# Nanobody mutations at the interface with R-phycoerythrin subunit beta

The target was R-phycoerythrin subunit beta (cpeB) from Prochlorococcus marinus subsp. pastoris.

Target sequence: MTVSKSNQILSNDRDLENISNKNIEDIKEFINTANSRLDAIDSITNNSHAIAADAVTAMICENQDSVNTKISLDTTNKMSVCLRDGEIILRIVSYLLISDDESVLSKNCLKDLKNTYLALGVPLKNAIRVFELMRDATISDLKSTVNSMKGEKEFLSDLISNTEFQFERIINLLR

Starting nanobody, numbered sequentially: QLQLVESGGGLVQPGGSLRLSCEASGFTFSSYTMAWYRQAPGKQRELVAFISTGGSTNYADSVKGRFTISRDNAKNTVYLQMNSLRPEDTAIYYCATYTWEGYTLFDYWGKGTPVTVSS

The two are predicted to dock like this:
């Protein structure tokens, strides 16, 4: 379960049976907001390939400004690893946004990611940049999804901050 | 066939403005990052700007605040609005994209459109 404000509110289930009519309207608003927040997070998973592919492409674009204009096959193959891993990372970020269960970072071999990239010849600087670009694209996706919603949107600021926090934890595994 | 066609280049005085256009065909334009590069005579090609599928933008330091990249997915067109032009902006400007087919990356380039900034 998420360690967010939603989890704190859910811990008061016993009080639901004694709630006044005013508190019933507060509970309805909470439930609608919680559903909207979950829909926004689900968008990350649903768009994971597009977000990851776009981030890798953006990193490649950035790196072509100082050398030759042709992407080598070797560079493409190494960056396809970042694309596949990026999709996995976006699923993990979505899970962390819901539950904040840090154990997922150790259980799924993310702690070895740095050594894996070094062994494969993936430049760590480039991988870190891809994940930074994924963070930015994920935030853009959240903003787009939430701004299209009706109702309360106050959760967006907290969701963005939490997304930045979760990405920072993952990026630190490569530092 | 994926094709990129640039237009809007020309001769302009320092401080002037130009708007470059790149019309794309042969792919689902809305699904790809679009970029502008430039190459001055005797220099290496350099990134000018890119715009992601979600609309996020990035600019070379030399053009920040003066150039604006945008896209119109309905017209399959990416734009580069160039303001406060300087002689050092003189170059051939290229539209480019990269497409992922699975985990294989392909690059595509336009023919380029020349921009000359001189008094």
């Amino acid at each position: 379960m998420t360690v967010s404000k939603s989890n704190q509110i859910l811990s008061n289930d016993r009080d639901l049976e004694n709630i006044s009519n005013k508190n019933i309207e507060d509970i309805k608003e909470f439930i609608n907001t919680a559903n909207s927040r979950l829909d926004a997070i689900d968008s990350i998973t649903n768009n994971s390939h597009a977000i990851a592919a776009d981030a890798v492409t953006a990193m490649i674009c950035e790196n072509q400004d100082s050398v030759n204009t042709k992407i080598s096959l070797d560079t493409t193959n190494k960056m396809s690893v970042c694309l596949r891993d990026g999709e996995i990372i976006l699923r993990i970020v979505s899970y962390l946004l819901i539950s904040d269960d840090e154990s997922v970072l150790s259980k799924n071999c993310l702690k070895d990611l740095k050594n894996t990239y070094l062994a494969l010849g993936v430049p760590l600087k480039n991988a870190i940049r891809v994940f930074e670009l994924m963070r930015d694209a994920t935030i853009s996706d959240l903003k787009s999804t939430v701004n299209s919603m009706k109702g309360e949107k106050e959760f967006l600021s907290d969701l963005i901050s939490n997304t930045e926090f979760q990405f920072e934890r993952i990026i630190n595994l490569l530092r | 066939q994926l094709q990129l066609v640039e237009s809007g280049g020309g001769l302009v005085q320092p401080g002037g403005s130009l708007r470059l256009s790149c019309e794309a065909s042969g792919f689902t334009f809305s699904s790809y990052t679009m970029a502008w590069y430039r190459q001055a005579p005797g220099k290496q090609r350099e990134l000018v700007a890119f715009i992601s599928t979600g609309g996020s933008t990035n600019y070379a330091d030399s053009v920040k605040g003066r150039f604006t990249i945008s896209r119109d997915n309905a017209k399959n067109t990416v734009y580069l609005q160039m303001n406060s032009l300087r002689p050092e902006d003189t170059a051939i400007y290229y539209c480019a994209t990269y497409t992922w087919e699975g985990y294989t990356l392909f690059d595509y380039w336009g023919k380029g459109t020349p921009v000359t900034v001189s008094s």

All structures and effects on binding were computed, not measured.

(1) The first candidate carried A35G/Y98L. In CDR1, A35 had no stable target contact, while Y98 in CDR3 lay against target T57, C61 and I71. Predicted affinity increased, and the candidate became the parent. L98 retained only the T57 contact, and binder W100 reached target M79 but lost a hydrogen bond to the target A53 backbone. These contacts did not explain the gain.

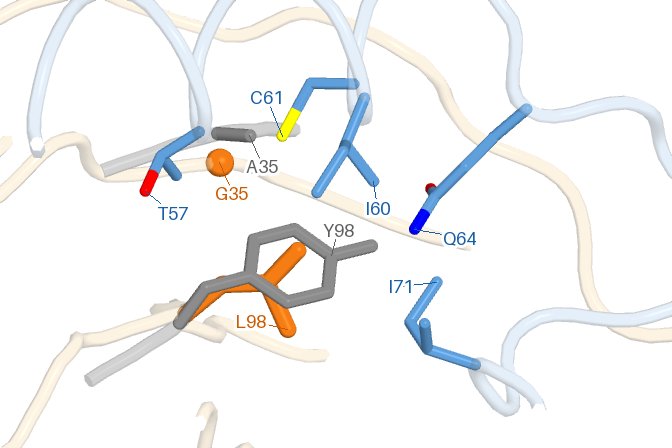
Y98L and A35G near target T57, C61 and I71, with old side chains gray, new ones orange and target residues blue. Throughout, dashed lines are the polar contacts of just the one model drawn; a bond that most other predictions lack is treated as absent in the text.

(2) T33S/L98Y changed two residues touching target T57; T33, in CDR1, also hydrogen-bonded to target D54. Predicted affinity decreased sharply. No reliable binding geometry emerged. Since the starting design had accommodated Y98, loss of the threonine methyl group beside T57 was the likelier cause.

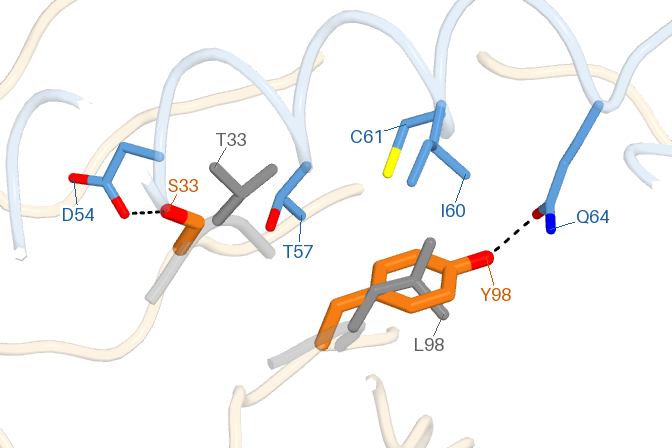
L98Y and T33S with target D54, T57 and C61.

(3) S52T/L98Y altered a CDR2 serine that grazed target D54 and the leucine touching target T57. A slight increase in predicted affinity made this the parent. Y98 contacted target C61 and I71 and hydrogen-bonded to Q64 and the T69 backbone, while binder T52 only skimmed target D54 and A58. Tyrosine's reach and hydroxyl may have helped, although neither mutation was isolated.

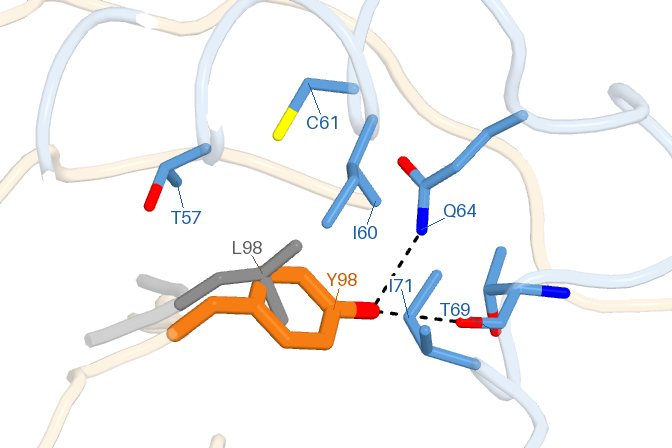
L98Y with target C61, Q64, T69 and I71.

(4) F50M/T52S replaced a CDR2 ring resting on target C61 and E62 and the threonine near target D54 and A58. The result was a large decrease in predicted affinity. The binder could not be placed with confidence, perhaps because flexible methionine substituted poorly for a flat, rigid ring; T52S may also have contributed.

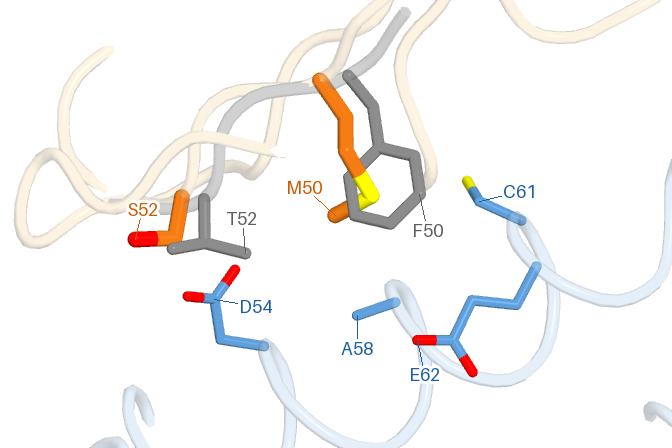
F50M and T52S with target D54, A58, C61 and E62.

(5) T52S/N58H changed two marginal CDR2 contacts, T52 with target D54 and A58 and N58 with target E62. Predicted affinity decreased. S52 touched D54, but H58 found no lasting partner. Binder F50 and T53 lost packing against target E62 and D54, respectively, which may have outweighed new framework contacts with target S66 and V67.

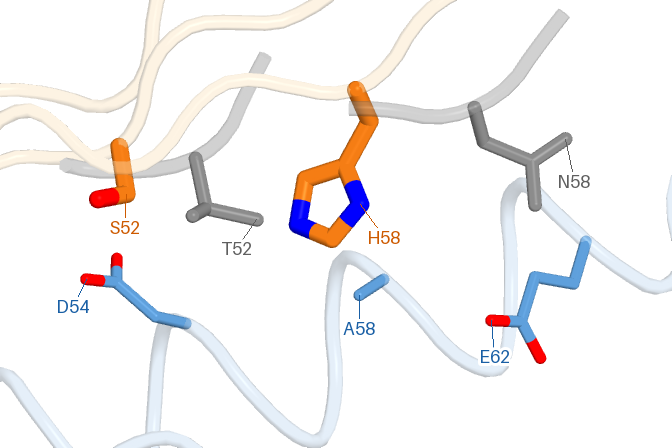
T52S and N58H with target D54, A58 and E62.

(6) T52S/L105F paired the same serine substitution with a change to a CDR3 leucine touching target I71 and T76. This candidate showed decreased predicted affinity. F105 added target I60, but binder Y37 and Y98 lost their contacts with target T69. The larger ring may have shifted the binder against that loop, though its effect was not separated from T52S.

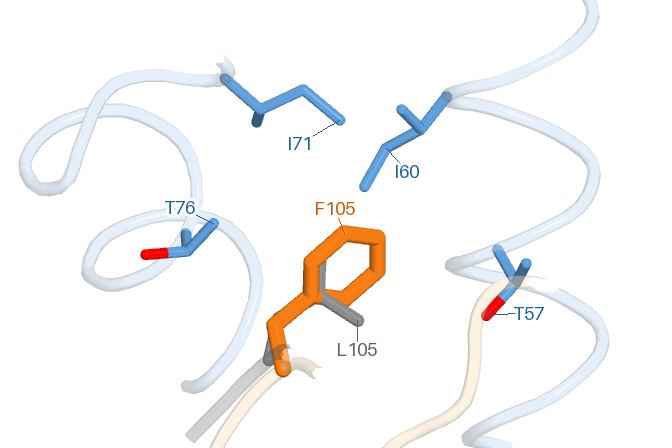
L105F with target I60, I71 and T76.

(7) T52V exchanged a hydroxyl for a methyl group on the residue skimming target D54 and A58. Predicted affinity was essentially unchanged, and the parent was kept. Valine made the same faint contacts, suggesting that the hydroxyl offered no particular advantage at this side-chain size.

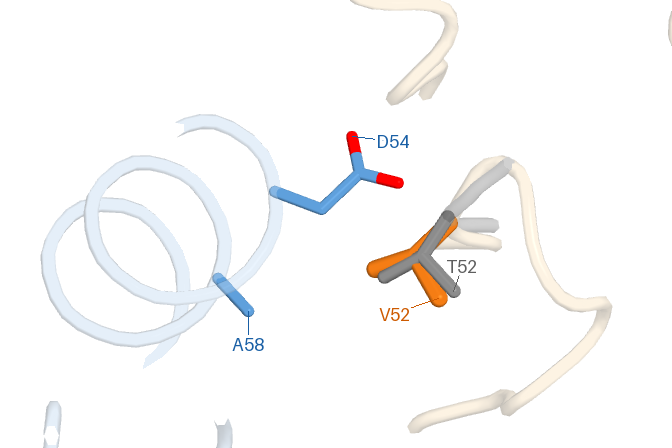
T52V with target D54 and A58.

(8) T52I put a larger, nonpolar residue at that same loose contact with target D54 and A58. Predicted affinity increased, and the mutation was carried forward. I52 settled against A58, while binder T33, Y37 and G102 gained contacts with target C61, Q64 and H49, respectively. Because valine had made no difference, isoleucine's extra reach probably mattered more than hydrophobicity alone.

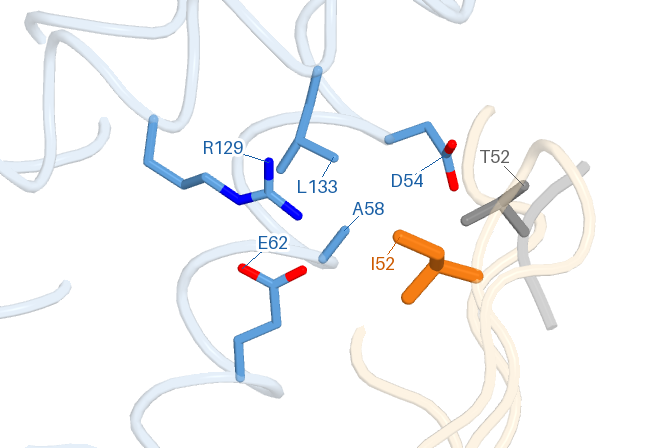
T52I with target D54, A58 and L133.

(9) S31Y/F50M/I52T/W100S/Y103T spanned all three CDRs. S31 had contacted target D54 and T57, F50 target C61 and E62, and I52 target A58. W100 had nestled among target A53, V56, T76, M79, S80 and L83, hydrogen-bonding to T57, while Y103 had engaged target L83, R84 and E87. Predicted affinity decreased steeply, and no credible complex was obtained. Removing so much aromatic surface was a plausible cause, but no single mutation could be blamed.

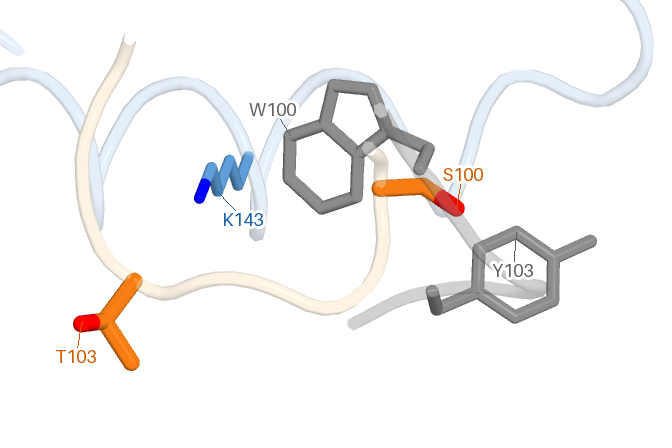
W100S and Y103T with target K143, the parent overlaid on the new pose.

(10) Y32H/I52S replaced a CDR1 tyrosine that brushed target D54 and the isoleucine against target A58. A decrease in predicted affinity followed. H32 remained peripheral, S52 scarcely reached D54 or A58, and binder T33 lost its packing against target T57 and C61. The small serine probably left space that isoleucine had filled.

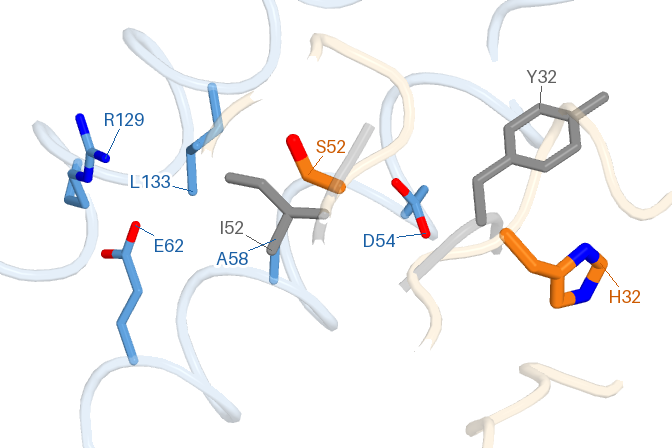
I52S and Y32H with target D54 and A58.

(11) I52S/D107E changed the isoleucine on target A58 together with a CDR3 aspartate lacking a stable partner. Predicted affinity decreased here too. E107 only grazed target I71, and S52 again made little contact. Two decreases sharing I52S pointed to lost bulk at binder position 52.

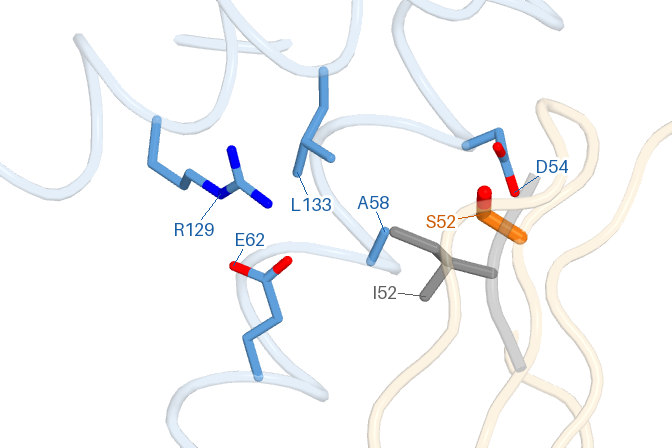
I52S with target D54, A58 and L133.

(12) The next candidate carried F27S/G35A/I52V/S56Y/Y108S. Of the replaced residues, only I52 had a persistent contact, with target A58. Predicted affinity increased, and all five mutations passed into the parent. In CDR2, Y56 lay against target A58 and L133 and hydrogen-bonded to E62 and R129, while V52 touched target D54. Binder positions 27, 35 and 108 still made no stable contact. Y56 was the likeliest contributor, its ring and hydroxyl suiting this mixed nonpolar and charged patch, but it was not tested alone.

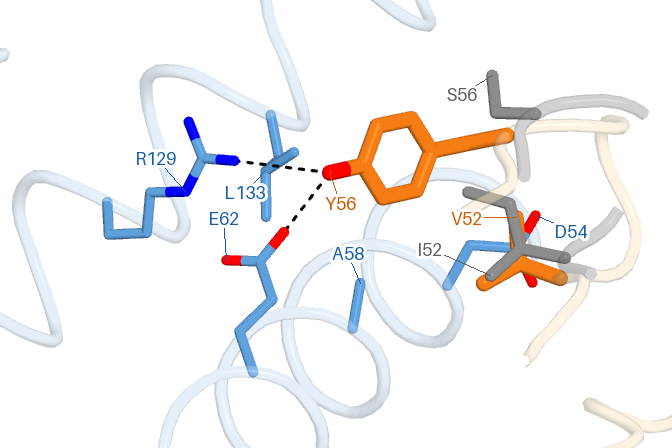
S56Y and I52V with target D54, A58, E62, R129 and L133, the parent overlaid on the new pose.

(13) Y103E/L105Y modified CDR3, where Y103 touched target L83 and R84 and hydrogen-bonded to E87, and L105 touched target I71. Predicted affinity held level, and neither mutation was kept. E103 formed a salt bridge with target R84 and contacted S80, while Y105 added target T76. These gains may have merely offset the lost L83 and E87 contacts.

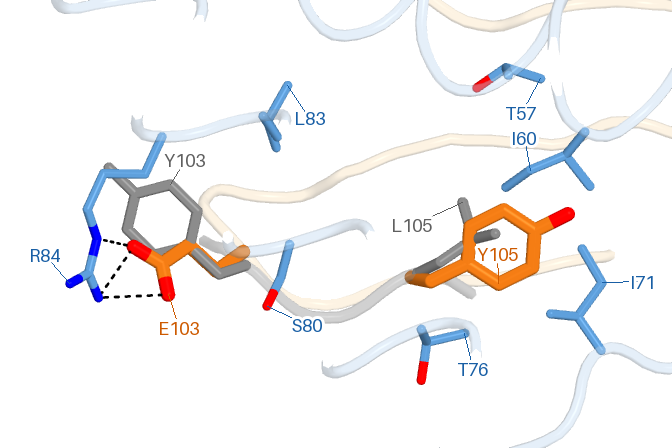
Y103E and L105Y with target I71, T76, S80, L83 and R84.

(14) T104E/D107E changed a CDR3 threonine without a regular partner and an aspartate that now formed a salt bridge with target K70. Little changed in predicted affinity, so the parent stood. E104 stayed unengaged. E107 traded the salt bridge for packing against K70 and a hydrogen bond to the target I71 backbone, apparently an even exchange.

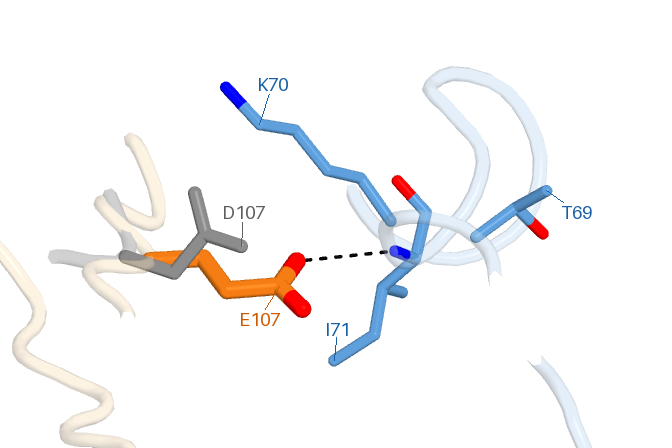
D107E with target T69, K70 and I71.

(15) F50W enlarged the ring lying on target A58, C61 and E62. Predicted affinity stayed about the same, and F50 was retained. W50 preserved those contacts, reached target L133 and hydrogen-bonded to E62. Binder Y37, however, lost its hydrogen bond to target Q64 and its contact with T69, so framework rearrangement may have cancelled any benefit.

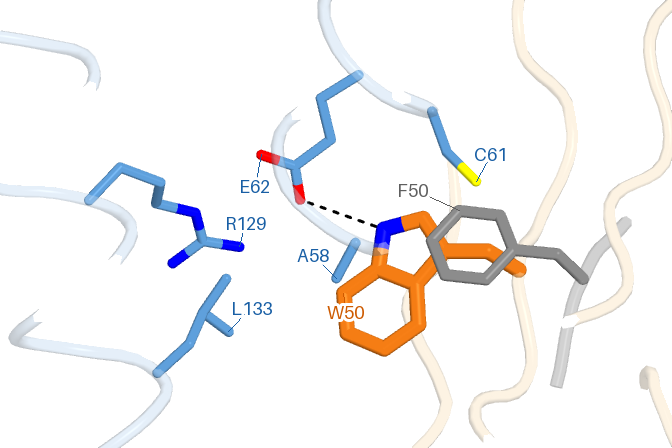
F50W with target A58, C61, E62 and L133.

(16) F50W/D107E/S108H combined that ring enlargement with changes to the aspartate paired with target K70 and an unengaged CDR3 serine. The combination decreased predicted affinity. W50 made the same contacts as before, E107 met target I71 instead of K70, and H108 found no partner. Binder Y56 also lost contact with target A58. Either H108 or the joint effect of two previously tolerated mutations could have been responsible.

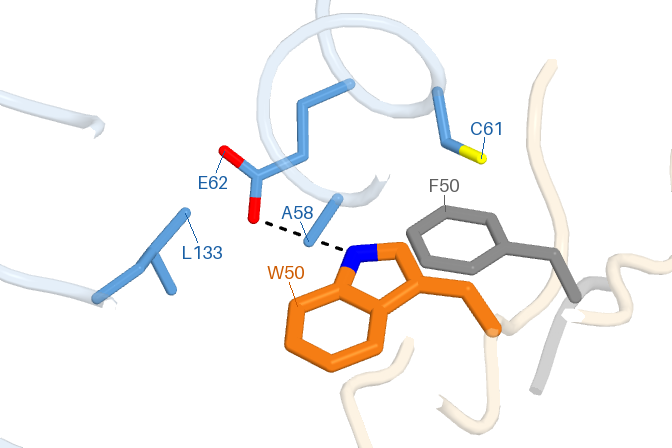
F50W beside target A58, C61, E62 and L133.

(17) G54R added a long, charged side chain to a CDR2 glycine whose backbone hydrogen-bonded to target D54. There was no appreciable change in predicted affinity, and the parent was kept. R54 preserved that bond, touched target N47, A50 and I51, and formed a salt bridge with target D141. The cost of ordering and desolvating arginine may have balanced these additions.

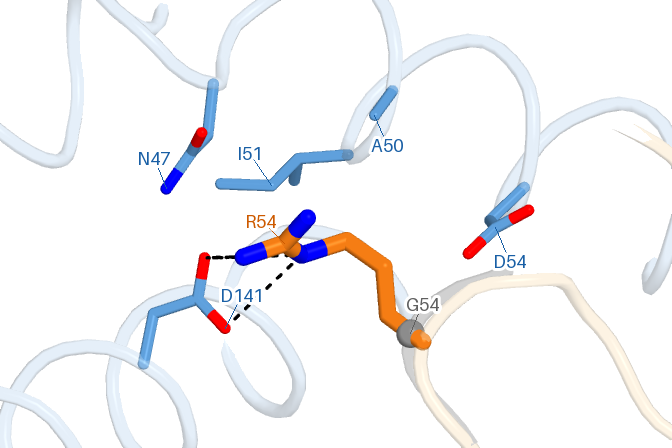
G54R with target N47, A50, I51, D54 and D141.

Candidate 12 was the best overall, with a confidently modelled interface and a large increase in predicted affinity over the start. Its net mutations were F27S/S52V/S56Y/Y108S, as positions 35 and 98 had reverted.

Final sequence: QLQLVESGGGLVQPGGSLRLSCEASGSTFSSYTMAWYRQAPGKQRELVAFIVTGGYTNYADSVKGRFTISRDNAKNTVYLQMNSLRPEDTAIYYCATYTWEGYTLFDSWGKGTPVTVSS

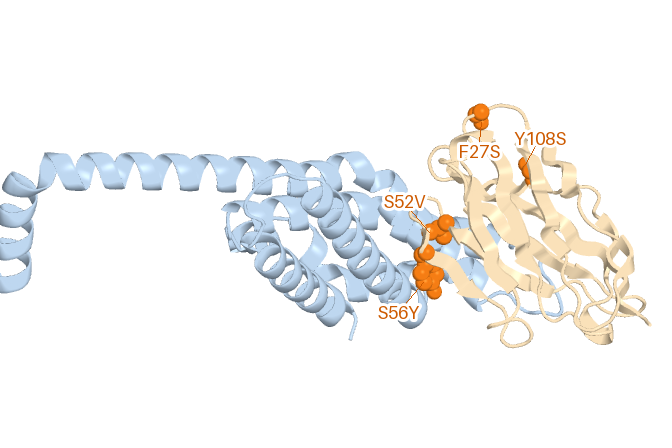
The final complex, with the target pale blue, the binder pale orange and side chains differing from the start as orange spheres.

The predictions favored an aromatic binder surface over the target's helices: F50 on target A58, C61 and E62; Y56 bridging target A58, E62, R129 and L133; Y98 on target T57, C61 and I71; and W100 among target A53, V56, T76, S80 and L83. Around this core, binder T33 touched target T57, T53 and G54 hydrogen-bonded to target D54, and framework Y37, Q44 and R45 met the target loop from Q64 to T69.

At binder position 52, they favored a branched side chain: isoleucine outperformed threonine, and valine served alongside Y56. Position 50 accepted either phenylalanine or tryptophan, position 98 tolerated leucine together with G35, and position 103 tolerated glutamate together with Y105. The changes to avoid were serine at 33 or 52, methionine at 50 and wholesale removal of aromatic rings, although each was tested only with other mutations. Extra contacts alone, as with F50W or G54R, did not ensure higher predicted affinity.